# An antibody Fv against Late expression factor 11

An aspartate sat in the middle of the binding site on Late expression factor 11, from Alphabaculovirus, with a second aspartate close by and largely hydrophobic helical surfaces on either side. The binder was an antibody Fv with a heavy chain (HC) and a light chain (LC). All structures and binding outcomes here were predicted by computation, and none came from an assay.

Target sequence, possibly a single domain: MWLFKYGSHNINVYYLNQYYFFKSDEIKLLGSKIKNLHKYRTMRTILNEHEHIDVDHVLVYLNCFTDTEDIQNFILTKVYDVILNKKTY

Starting design: VH: QVQLQESGAELMKPGASVKLSCKTSGYIFELYIMEWLKQRPGHGLEWVGEIFAFQDDTKYNEKFKGRATFTADTSSNMAYMQLSSLTTEDSAIYYCARREFTPLKGAEYWGQGTSVTVSS VL: DIVMTQSPSSLSVSAGEKVTLSCKSSQSLYSSRYQKNLLAWYQQKPGQAPKLLIYGASYRYSGVPDRFTGSGSGTDFTLTISSVQAEDLAVYYCQNLVSYPFTFGAGTKLELK

Modelled complex:
Amino acid sequence: MWLFKYGSHNINVYYLNQYYFFKSDEIKLLGSKIKNLHKYRTMRTILNEHEHIDVDHVLVYLNCFTDTEDIQNFILTKVYDVILNKKTY
Amino acid sequence: QVQLQESGAELMKPGASVKLSCKTSGYIFELYIMEWLKQRPGHGLEWVGEIFAFQDDTKYNEKFKGRATFTADTSSNMAYMQLSSLTTEDSAIYYCARREFTPLKGAEYWGQGTSVTVSS
Amino acid sequence: DIVMTQSPSSLSVSAGEKVTLSCKSSQSLYSSRYQKNLLAWYQQKPGQAPKLLIYGASYRYSGVPDRFTGSGSGTDFTLTISSVQAEDLAVYYCQNLVSYPFTFGAGTKLELK
């Protein structure tokens, strides 16, 4: 497990069975200013159906908000570097 | 297992329209981008465009804009490409390929390709 | 549109030799958002769909042998095969992923003597 900190947010990355994932219940705590309500509700349904999601789906979810661009950029740089380096055994 | 299964070969006349399909399984269909690519013998690969079903978002290569139309059916996990006003230049193998929302990796999974032959 | 130029157009080598394939872009492929060069390399064996080899200019995709190495930045990129094997007979393509349309190079055909 890797813990990333961005401001007051904790972003945990888990590793099991050769893949990196996030817990949907932890990701749901990110973002507050919804950009598109229909897309947000659709993504919340998907998160409720899948306990674990990959980094790309985290970015799809965060893109449903207007207040997450900085968190997205942090993931695309700092978090991605860990995930990509570990995937290239 | 991620699988992309494309429709069978098509024999067409100039001026006709063709609709190619890509049946998917093994992933959350609407959260990935479906790309369409063209490969003429000896001409390499050409990006036709893409659809992101989650956002109803399409992007087209300008060369095909107005003739290519992408659609998706999330209830059946099917992606479609319709190509109209066919000419012999449209004779090619057409691939569907899946990529992530972020363009970092490019297309990770590819269909087997559909051969389209347009003859006068 | 970003023009992708690959060289050589073809080459013929003996098994075990080192080969270097060039891919040059008409514009920088560096993305400040991703802090990476958005370039992919694909291998296409005869009668098969392309397979992803390298992404982000230098990251090997899962299952790709370590004899394949991607390098370069900006506008100049290289795919190196340190010891060519018989199964490496293919056409190799590079692709721009920094801006639409996501253009490909014309490919480099690798043949074994």

Numbering runs sequentially along each chain, and residues without an HC or LC label belong to the target. The central aspartate, D56, and its neighbor D54 faced CDR-H3. CDR-H1 and CDR-H2 covered the surface around M43, I46 and V60, while the LC lay along the helix carrying L76 and L84. Each mutant was built on the best design so far, called the baseline, and compared with it.

## HC E100->R

The HC E100->R mutant scored below the baseline. In CDR-H3, the glutamate had sat near the like charges of D54 and D56, and arginine formed salt bridges with both. However, HC I28 lost its packing against I46 and H50, which may have outweighed the improved charge pairing.

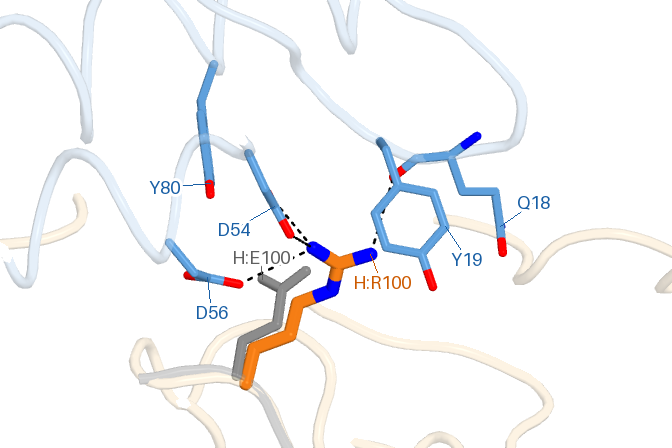
HC E100->R near D54, D56 and Y80, with the old side chain gray, the new one orange and target residues blue. The close-ups each come from a single predicted structure, whose polar contacts are dashed; only those that persist from model to model count as bonds in the text.

## HC I28->V and LC R33->Y

Combining HC I28->V with LC R33->Y was predicted to weaken binding greatly. The CDR-H1 isoleucine had rested on I46 and H50, while the CDR-L1 arginine had hydrogen-bonded to Q72 and lain against L76. The mutant could not be placed reliably on the target, leaving no new contacts to interpret and no way to divide the blame.

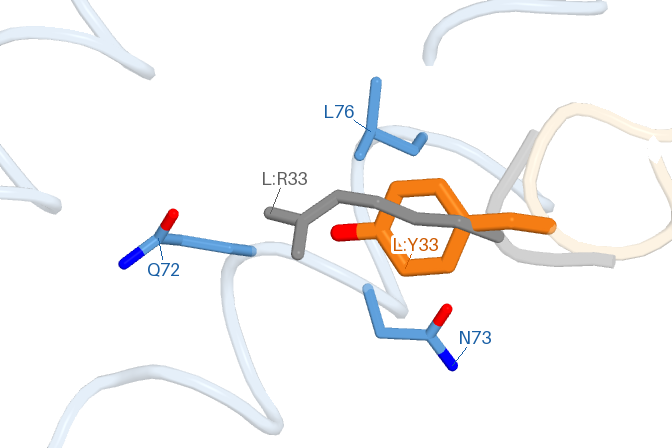
LC R33->Y beside Q72, N73 and L76.

## HC L31->S and HC E100->Y

With HC L31->S and HC E100->Y, the Fv was far less likely to bind, by the model. The CDR-H1 leucine had nestled against M43, I46 and H57, and serine offers little nonpolar surface in its place. Tyrosine removed a negative charge near D56 but added bulk. Either could have mattered, and the modelled complex was too uncertain to say.

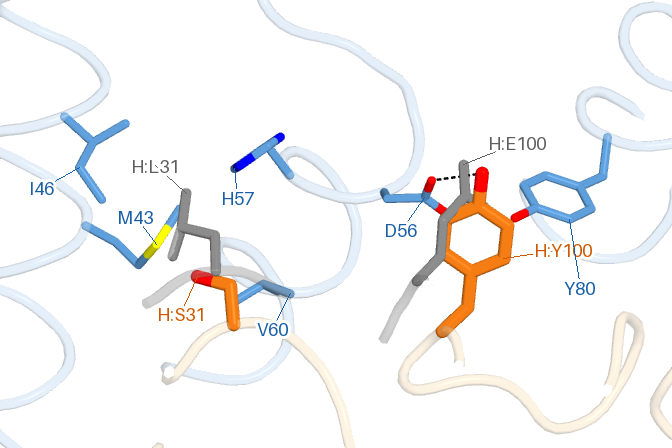
HC L31->S and HC E100->Y with M43, I46, D56 and H57.

## HC E30->Q and HC L31->M

The pair HC E30->Q and HC L31->M scored far below the baseline, with no dependable binding geometry. HC E30 had only grazed I46, so the well-packed leucine was the more natural suspect. Methionine keeps the hydrophobicity but loses the branched shape, although this mutant did not test that change alone.

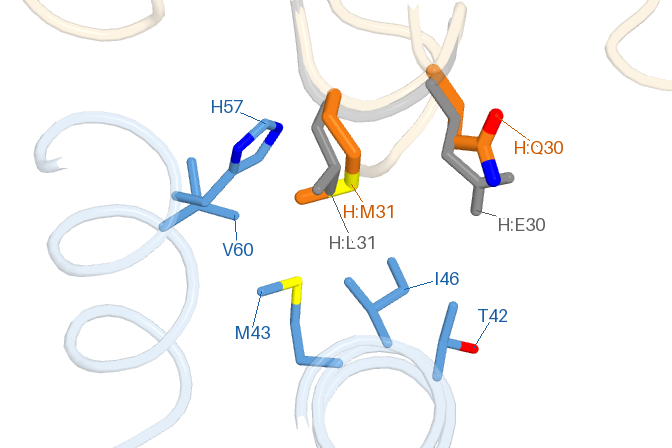
HC E30->Q and HC L31->M near T42, M43, I46 and H57.

## HC E100->K and LC K36->R

Together, HC E100->K and LC K36->R were predicted to strengthen binding, and both entered the baseline. The new HC lysine replaced a repulsive charge with a salt bridge to D54 and still packed against D56. In CDR-L1, arginine kept the old contact with L84 and salt bridge to D81, adding a hydrogen bond to the L76 backbone. Either could have supplied the gain, and HC E100->R had shown that a positive charge there was not sufficient.

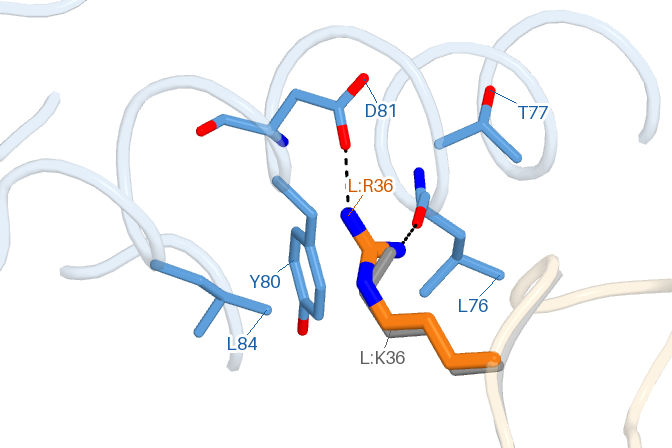
LC K36->R among L76, D81 and L84.

## HC F52->Y and LC Y55->F

HC F52->Y with LC Y55->F left predicted binding about the same, and neither was kept. The CDR-H2 ring gained a hydroxyl and drew away from V60, while the LC framework ring lost one and stayed on L84. The LC R36 salt bridge and an HC Q55 backbone hydrogen bond to K39 disappeared without evident net cost.

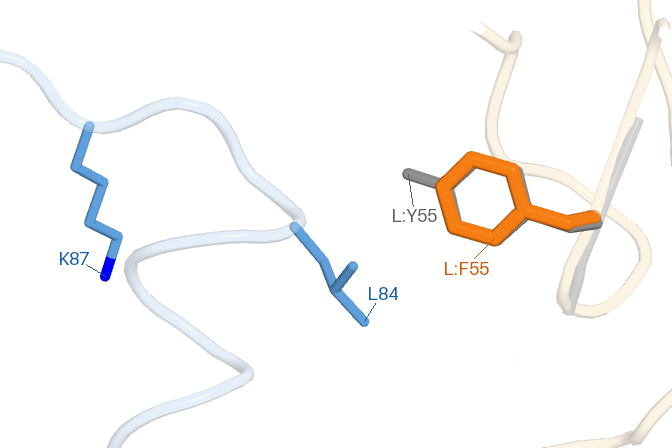
LC Y55->F beside L84 and K87.

## HC F101->M and LC Q35->Y

The mutant carrying HC F101->M and LC Q35->Y was predicted to bind much more weakly. In CDR-H3, methionine retained L59 and V60 but lost the phenylalanine's contact with N63 and its backbone hydrogen bond to D56. The CDR-L1 tyrosine kept T77 and reached D81, whose salt bridge with LC R36 broke. Since that bridge had just proved expendable, weaker CDR-H3 anchoring was a plausible cause, though the tyrosine could not be excluded.

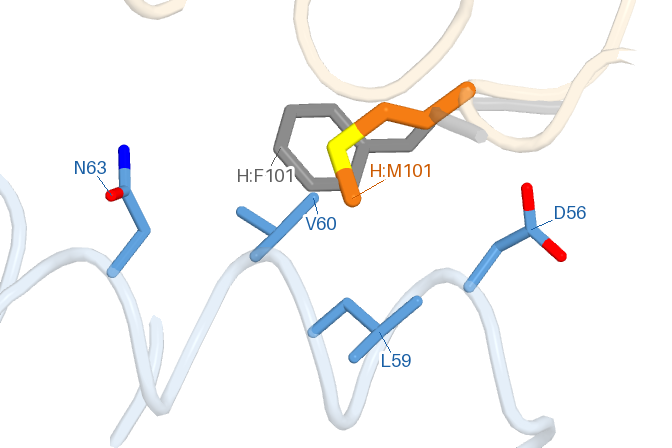
HC F101->M with D56, L59, V60 and N63.

## HC K105->W

On its own, HC K105->W scored above the baseline and was carried forward. This CDR-H3 lysine had been close to the like charge of K87. Tryptophan removed that pairing, packed against Y80 and L84, and hydrogen-bonded to Y80, an apparently good use of a large ring with a polar NH. HC E30 also settled against I46, while LC R36 let go of D81.

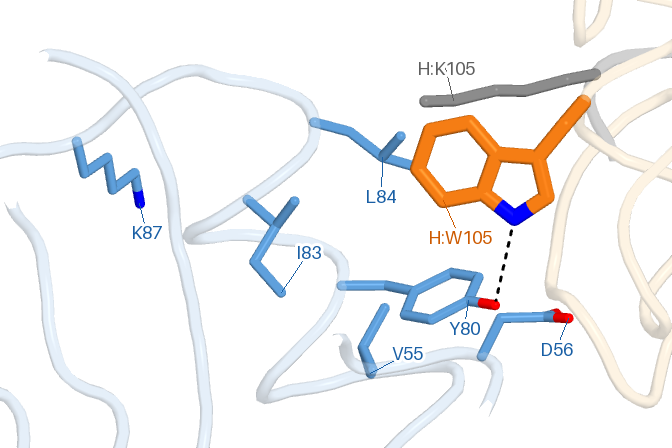
HC K105->W near Y80, L84 and K87.

## HC W105->F and LC Y59->V

Making HC W105->F alongside LC Y59->V was expected to hurt binding. Phenylalanine still lay against Y80 and L84 but could not make the hydrogen bond. In CDR-L2, valine failed to hold the tyrosine's contact with L84, and HC L104 lost that residue too. Thinner coverage of L84 or the missing hydrogen bond could explain the decline.

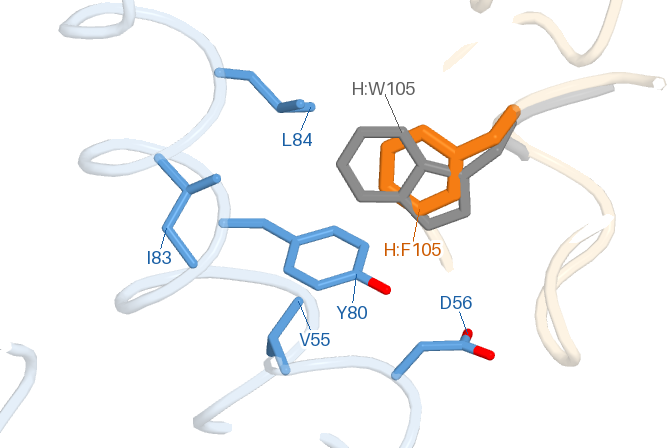
HC W105->F with Y80, I83 and L84.

## HC L31->Y

The single substitution HC L31->Y made the Fv much less likely to bind, by the model. Tyrosine kept I46 and H57 and added a backbone hydrogen bond to H57, but lost M43. Its neighbors suffered too: HC I28 left I46 and H50, and HC E30 left I46. The ring was probably a poor fit that displaced CDR-H1.

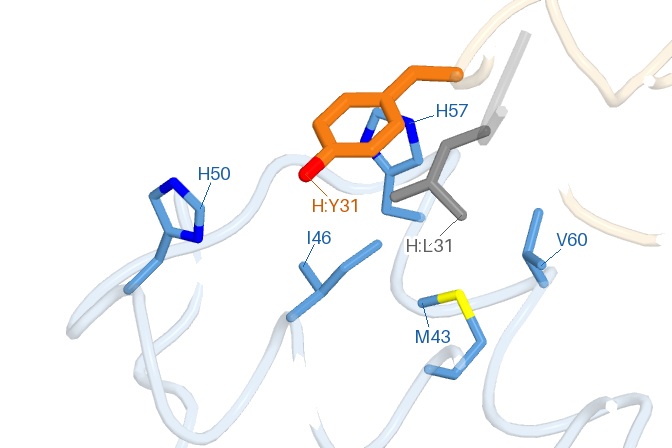
HC L31->Y among M43, I46, H50 and H57.

## HC W105->R

HC W105->R was predicted to weaken binding. Arginine merely brushed I83 and L84, giving up the packing and hydrogen bond at Y80, and the return of the LC R36 salt bridge did not compensate. Like lysine before it, a flexible cation seemed less suited to this patch than tryptophan.

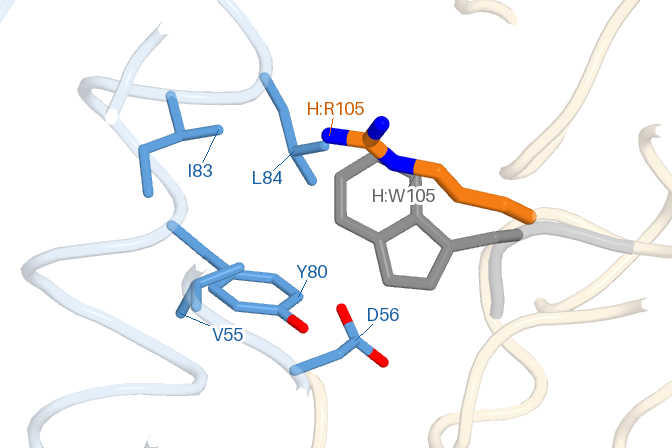
HC W105->R near Y80, I83 and L84.

## LC R33->Y and LC Y34->K

The CDR-L1 pair LC R33->Y and LC Y34->K scored below the baseline. By now, the arginine had a salt bridge to E69 and hydrogen bonds to Q72 and N73. Tyrosine touched E69 and N73 and made backbone-mediated hydrogen bonds, but lost the charge pairing and Q72. Both positions still met L76. The lost salt bridge may have mattered, as may a broken hydrogen bond between HC T102 and Y80.

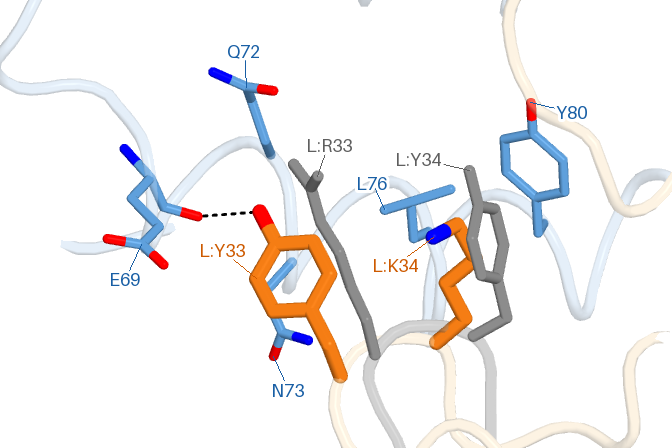
LC R33->Y and LC Y34->K with E69, Q72, N73 and L76.

## HC L31->I and HC F54->E

HC L31->I with HC F54->E scored about level with the baseline and was not adopted. Isoleucine held M43 and H57 but not I46. In CDR-H2, glutamate abandoned the phenylalanine's broad contact with K39, T42, M43, V60 and C64, and hydrogen-bonded to H38 instead. HC E30 found T42 and HC F52 found K39, but the contacts did not clearly explain why so much lost packing was tolerated.

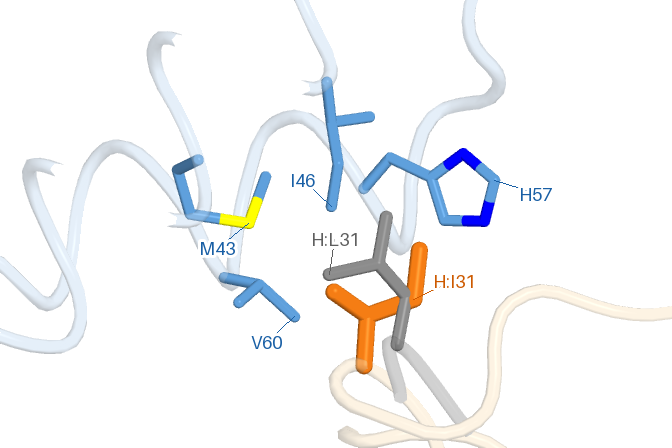
HC L31->I beside M43, I46 and H57.

## HC F101->Y and LC Y59->F

With HC F101->Y and LC Y59->F, the Fv was predicted to bind more tightly, and both joined the baseline. The HC tyrosine preserved L59, V60 and the backbone hydrogen bond to D56, trading N63 for packing on D56. The LC phenylalanine stayed on L84. Nearby, HC T102 packed against D56, HC W105 hydrogen-bonded to it, and HC Y32 bonded to D54. This richer network may explain the gain, though neither substitution was tested alone.

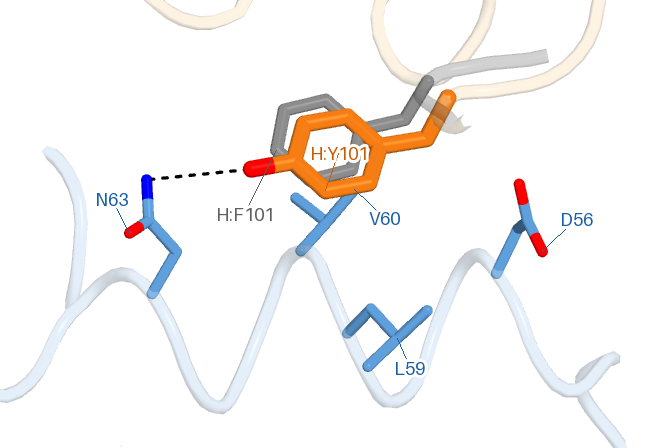
HC F101->Y with D56, L59, V60 and N63.

## HC Y32->R

HC Y32->R made little difference to predicted binding and was not retained. The CDR-H1 tyrosine had hydrogen-bonded to D54 and H57. Arginine kept the H57 contacts and formed salt bridges with D54 and D56, but HC Y101 and HC T102 stopped packing against D56, perhaps cancelling the benefit.

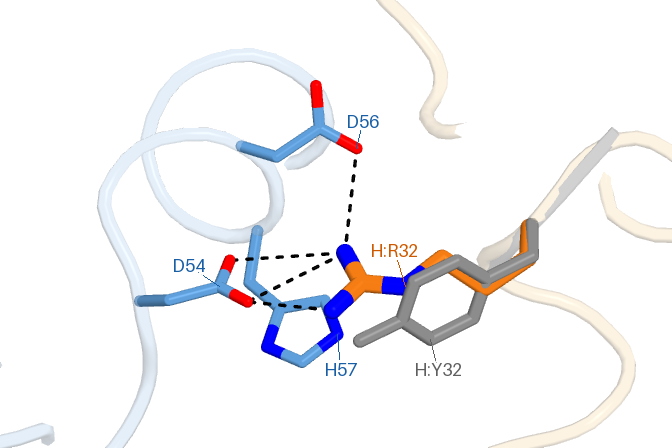
HC Y32->R near D54, D56 and H57.

## The best design

The best design combined HC E100->K, HC F101->Y, HC K105->W, LC K36->R and LC Y59->F. It scored far above the starting Fv, with a confidently modelled interface.

Final sequence: VH: QVQLQESGAELMKPGASVKLSCKTSGYIFELYIMEWLKQRPGHGLEWVGEIFAFQDDTKYNEKFKGRATFTADTSSNMAYMQLSSLTTEDSAIYYCARRKYTPLWGAEYWGQGTSVTVSS VL: DIVMTQSPSSLSVSAGEKVTLSCKSSQSLYSSRYQRNLLAWYQQKPGQAPKLLIYGASFRYSGVPDRFTGSGSGTDFTLTISSVQAEDLAVYYCQNLVSYPFTFGAGTKLELK

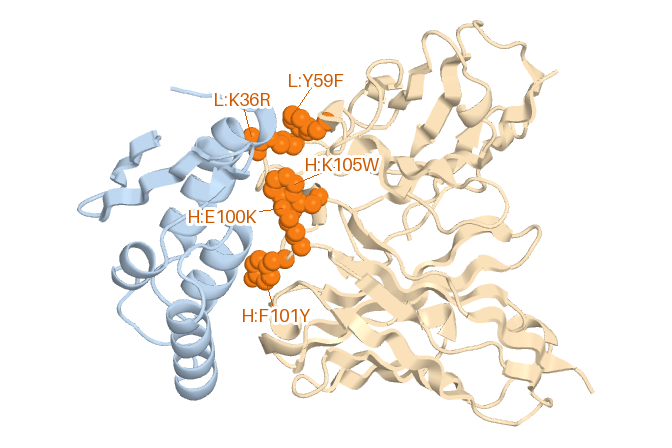
The final complex, with the target pale blue, the binder pale orange and side chains that differ from the start as orange spheres.

## What this target wants from a binder

The predictions favored a CDR-H3 fitted closely around D56, with an aromatic ring at HC 101 over L59 and V60, and HC T102 hydrogen-bonding to D56 and Y80. The clearest preference was for tryptophan over lysine or arginine at HC 105, against Y80 and L84.

On one flank, they favored a branched aliphatic residue at HC 31, with HC I28 resting on I46 and H50. On the other, the best design had arginines at LC 33 and LC 36 and aromatic rings at LC 55 and LC 59 covering L84, though these preferences came from paired substitutions.

The models argued against tyrosine at HC 31 and against adding salt bridges at the expense of packing. Arginine at HC 32 or HC 100 reached both aspartates without predicted benefit, and the best design kept HC K100 and LC R36 without their earlier salt bridges. Close packing supported by hydrogen bonds was the better guide to predicted binding.